Minibinder mutations against a Methanococcus DUF2119 domain-containing protein

The surface this binder covers on the Methanococcus DUF2119 domain-containing protein comprises the N-terminal strand, a neighboring loop and one face of a helix. It offers backbone groups for hydrogen bonding, along with nonpolar side chains bordered by charged ones. All structures and binding outcomes here are computed predictions, with no measured affinities behind them.

Target sequence: MKIYSNSRESFPKKLFLAGIHGNESKYTSKILELLKNRLNLPDIFGNIVIIPEITKNSKYVSTLDEKYYKTNAGKILLGLIEEYRPEFYFEIHSYSKNSYFKLTELNRVNISGIPPFVDLNNGVLMASIPPALRKKFKETDFCMTLEVPNWKSHEVYDIVLEILEFGVNSINRDEMIEKIFKKYPKGAKKAKWLAEEFNLTFL

Starting binder, 75 residues: SKEEERDEILMEVYDEIFPIFKAKAKSKKDALDAKDASKQPVEVEVTEDELRAIIKAKNWSEDNFEDVKNFLPMV

At the start, the binder's first helix sets D7, M11, Y14, F18 and K22 along the target helix spanning N72 to Y84, while binder F21 meets target M1 and I3. Binder residues V42 to V44 pair with the target strand, and binder N70, F71 and P73 lie against the target loop from E53 to S58. Each design below mutates the working design, meaning the best binder so far, and is compared with it.

1. F21L is predicted to bind far better. In the first helix, leucine rests against target M1 and I3 just as phenylalanine does. Elsewhere, binder N70 gains a hydrogen bond to target N57, and binder P73 loses contact with target I54. The smaller, still nonpolar side chain may let the binder seat more comfortably, though the contacts alone hardly account for so large a gain. F21L is carried forward.

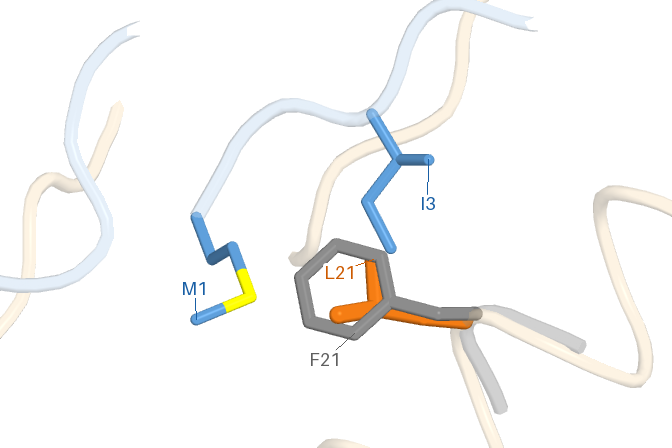
F21L beside target M1 and I3, with the old side chain in gray, the new one in orange and target residues in blue. These views use one predicted model apiece and draw its polar contacts as dashes; the text counts only contacts that most of the models share.

2. Y14R is strongly disfavored by the calculation. In the working design, this first-helix tyrosine lies against target M1 and I76; with arginine, the binder cannot be placed reliably. A flexible, charged side chain is probably a poor substitute for a ring between two nonpolar partners. Y14 stays.

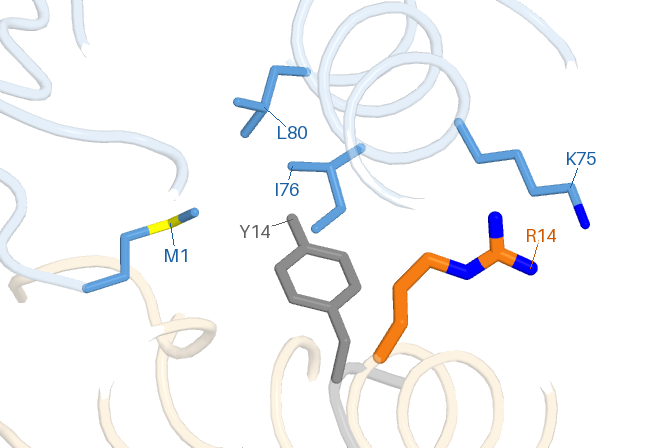
Y14R laid onto the working design's pose, with target M1, K75, I76 and L80.

3. For F71Q, the predicted effect is strongly negative. F71, in the binder's third helix, contacts target T55, S58, N72 and I76 and shares a backbone hydrogen bond with target K56. The glutamine variant has no dependable bound model, which suggests that the nonpolar ring is needed to bridge the target's loop and helix. The mutation is dropped.

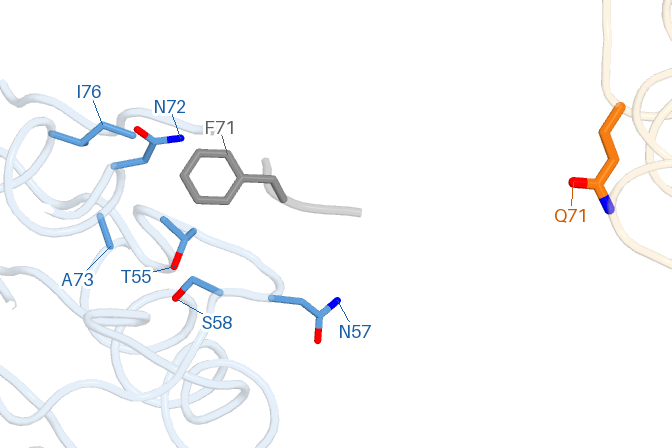
F71Q laid onto the working design's pose, with target T55, N57, S58, N72, A73 and I76.

4. E8R with V42I outperforms the working design in silico. Binder position 8, in the first helix, makes no lasting target contact with either side chain. On the binder strand, I42 keeps valine's backbone hydrogen bond to target S5 and adds packing against target S5 and S7. Its extra carbon is a plausible explanation, but neither mutation is tested alone. Both are kept.

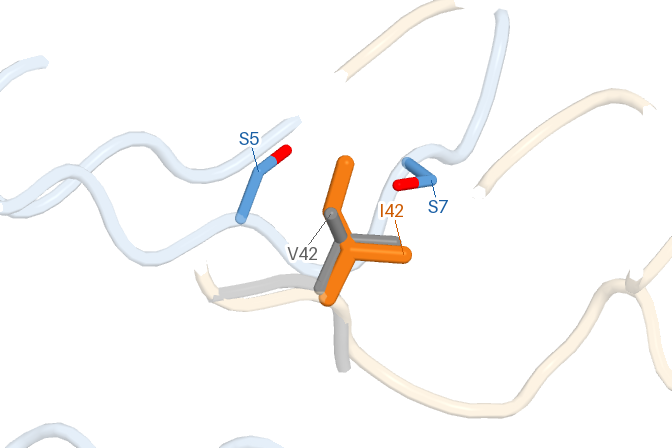
V42I beside target S5 and S7.

5. Together, V44K and P73R are expected to reduce affinity sharply. Binder V44 pairs with the backbone of target I3 and nestles against that residue. Binder P73, in the C-terminal loop, makes a backbone hydrogen bond with target M1 and touches target M1, E53 and T55. The double mutant has no convincing placement. Long, charged side chains may fit badly at either site, and removing proline could loosen the loop. Neither is kept.

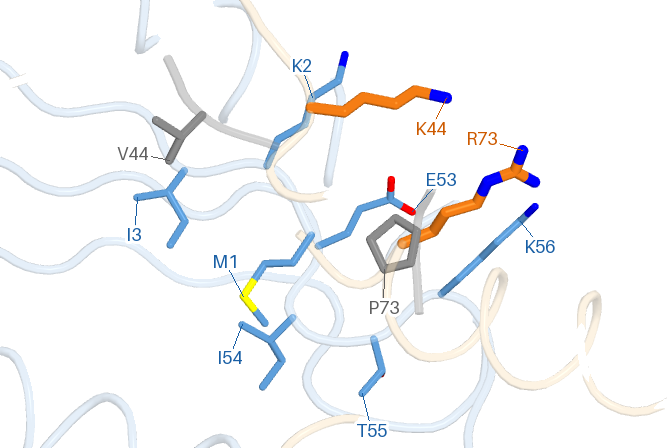
V44K and P73R laid onto the working design's pose, with target M1, K2, I3, E53, I54, T55 and K56.

6. D7Y plus M11I, both in the first helix, is predicted to bind far worse. Binder position 7 retains its backbone hydrogen bond to target N72. However, where binder M11 reaches target N72 and I76, I11 meets only target K75, and binder V44 loses its packing on target I3. A β-branched residue may lack methionine's reach, although the bulky tyrosine could contribute too. Both are discarded.

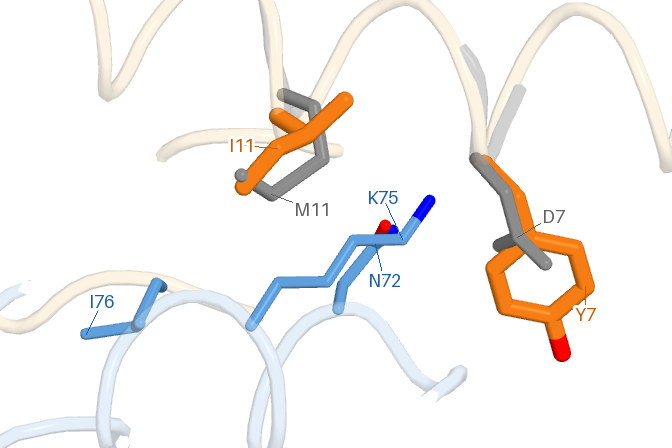
D7Y and M11I beside target N72, K75 and I76.

7. The strand mutations I42L and E43W underperform in silico by a wide margin. L42 keeps the backbone bond to target S5 and the contact with target S7, but no longer packs against S5. W43 rests on target Y4 as glutamate does, and binder N70 loses packing against target N57. These shifts are modest for such a drop; leucine's lower strand preference or tryptophan's bulk may be involved. The working design stands.

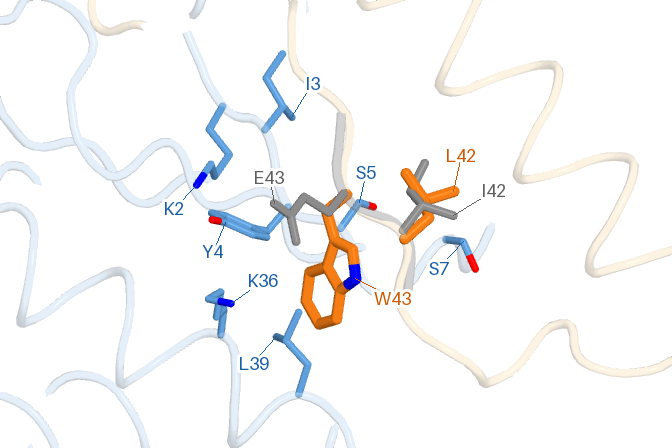
I42L and E43W with target K2, I3, Y4, S5, S7, K36 and L39.

8. K39Y with N59G leaves predicted binding about the same. Both sit in binder loops. The lysine only grazes target N6 and R8, and tyrosine adds an equally faint brush with target L39. Binder position 59 has no persistent contact before or after. Both sites seem peripheral, and neither mutation is carried forward.

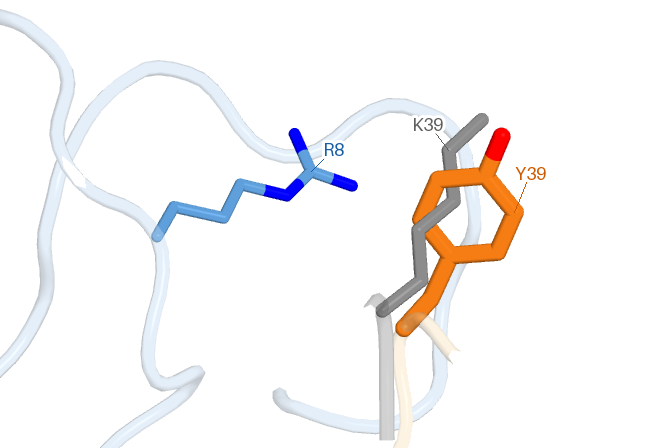
Binder K39Y beside target R8.

9. M11S with V75E is heavily disfavored by the calculation. Serine makes a backbone hydrogen bond to target N72 but gives up methionine's packing on target N72 and I76. At the binder's C terminus, valine and glutamate both just skim target K2. Binder N70 also loses packing on target N57. As in design 6, lost contact with target I76 is a reasonable suspect, though neither design isolates binder position 11. Both mutations are dropped.

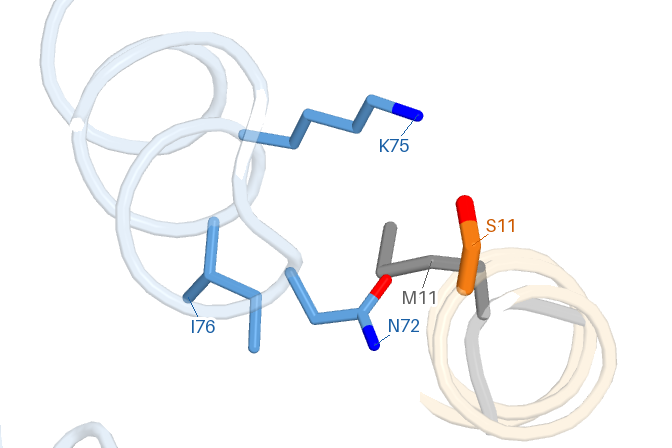
M11S beside target N72, K75 and I76.

10. L10I and V13A together are expected to enhance affinity. In the first helix, position 10 only brushes target N72 with either side chain, and position 13 has no sustained target contact. Farther away, binder F71 gains contact with target A73, while binder N70 loses packing on target N57. The local contacts do not explain the gain; a subtle change in how the helix sits is one possibility. Both join the working design.

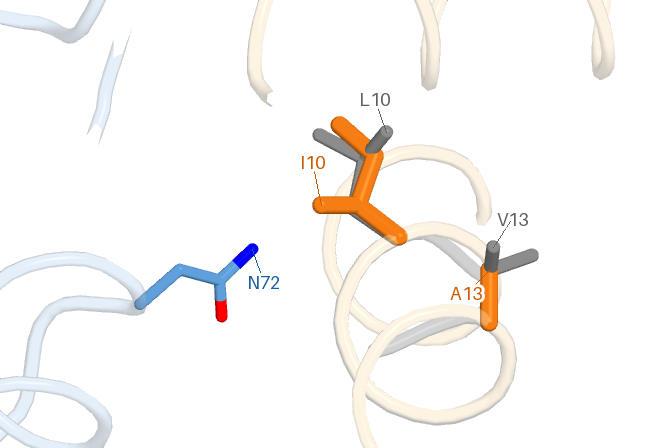
L10I and V13A with target N72.

11. With F71N, predicted binding is far worse. The phenylalanine now touches target T55, S58, N72, A73 and I76, whereas the asparagine variant yields no trustworthy complex. A short polar amide presumably cannot fill the space between these residues. F71 is retained.

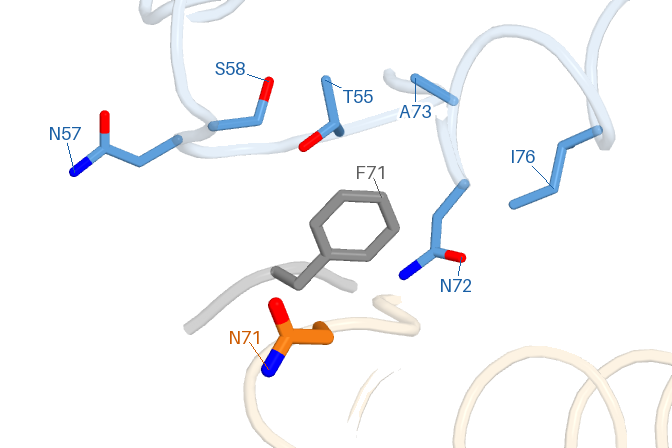
F71N laid onto the working design's pose, with target T55, N57, S58, N72, A73 and I76.

12. Y14V has a large negative predicted effect. Valine still touches target I76 but loses tyrosine's contact with target M1. Binder F18 also loses target E83, and binder F71 loses target A73. Taken with Y14R, this suggests that neither length nor nonpolar character alone replaces a broad ring spanning both partners. The tyrosine remains.

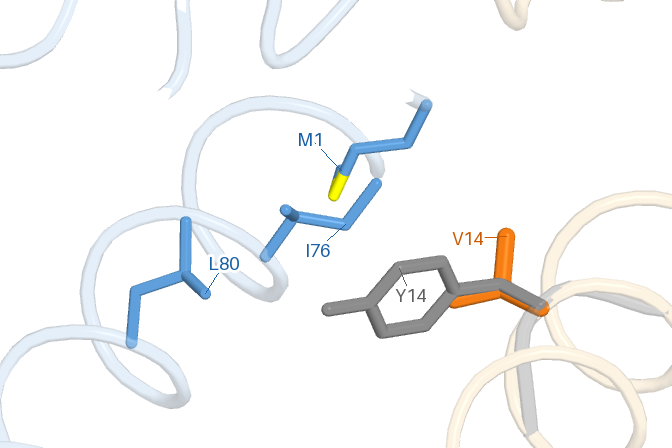
Y14V beside target M1, I76 and L80.

13. F71H greatly underperforms in silico. Phenylalanine's contacts across the target loop and helix give way to a binder with no reliable position. Histidine is aromatic but smaller and more polar, so with the glutamine and asparagine results, the likely requirement is a large hydrophobic surface. The mutation is not kept.

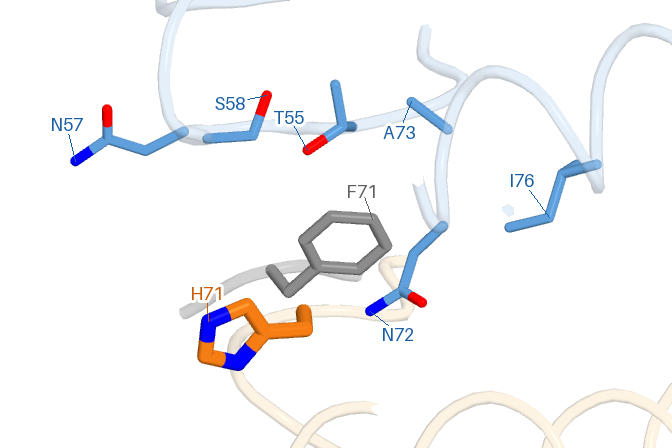
F71H laid onto the working design's pose, with target T55, N57, S58, N72, A73 and I76.

14. D7S with F18K is predicted to bind worse. Serine keeps the backbone hydrogen bond to target N72 and adds another hydrogen bond there. Farther along the first helix, F18 lies against target L80, E83 and Y84, while lysine holds no steady contact despite the nearby glutamate. Binder L21 and K22 also lose packing on target I3 and E83, respectively. Removing the ring probably outweighs the added bond, although the effects are not separated. Neither mutation is adopted.

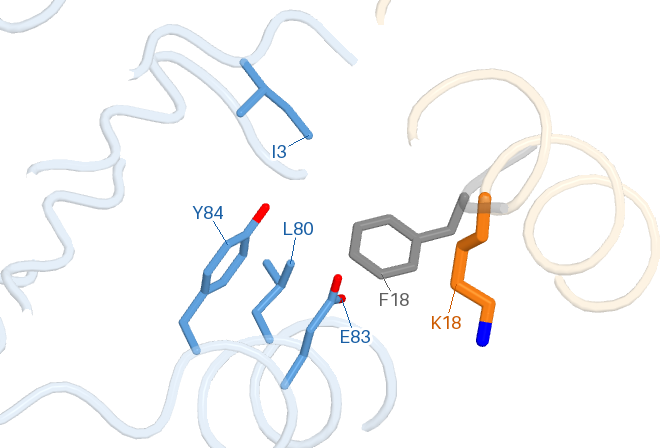
F18K with target I3, L80, E83 and Y84.

15. F18Y plus V75L is expected to reduce affinity. Tyrosine keeps contact with target L80 and E83 and hydrogen bonds to the latter, but loses target Y84. Binder V75 sits against target K2 in the working design, whereas leucine only grazes it, and binder E43 gains packing and a salt bridge with that lysine. The new polar contacts apparently do not repay the lost packing, and either mutation could be responsible. Both are left out.

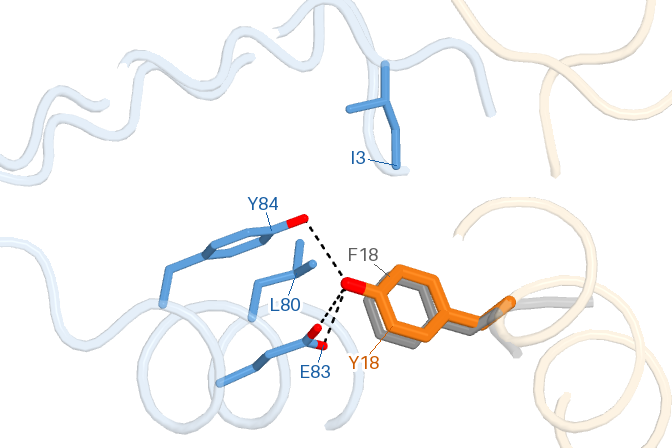
F18Y with target I3, L80, E83 and Y84.

The best overall is design 10, which carries E8R, L10I, V13A, F21L and V42I. It is predicted to bind far better than the start, and its interface is modelled with confidence.

Final sequence: SKEEERDRIIMEAYDEIFPILKAKAKSKKDALDAKDASKQPIEVEVTEDELRAIIKAKNWSEDNFEDVKNFLPMV

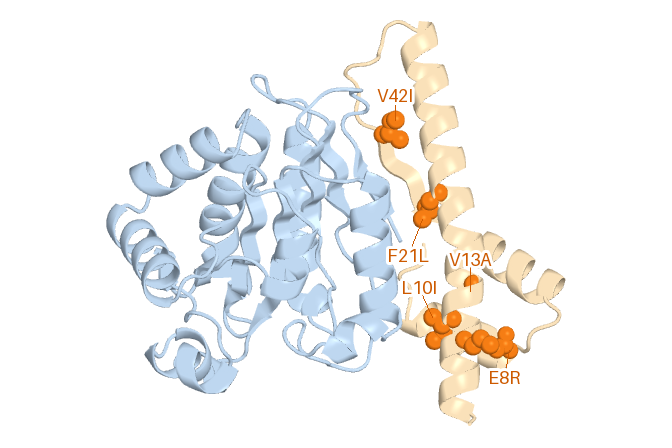
The whole final complex, with the target in pale blue, the binder in pale orange and side chains that differ from the start as orange spheres.

Against this target, the predictions favor well-fitted nonpolar side chains supported by backbone hydrogen bonds. Single mutations give the clearest guidance: phenylalanine at binder position 71 between the target's loop and helix, tyrosine at 14 across target M1 and I76, and leucine rather than phenylalanine at 21. Paired mutations point less firmly to methionine at binder position 11, phenylalanine at 18, proline at 73, and β-branched isoleucine and valine at 42 and 44 for pairing with the target strand. The calculations argue against replacing these anchors with charged or more polar residues, shortening them until they lose their partners, or trading their packing for an extra hydrogen bond or salt bridge.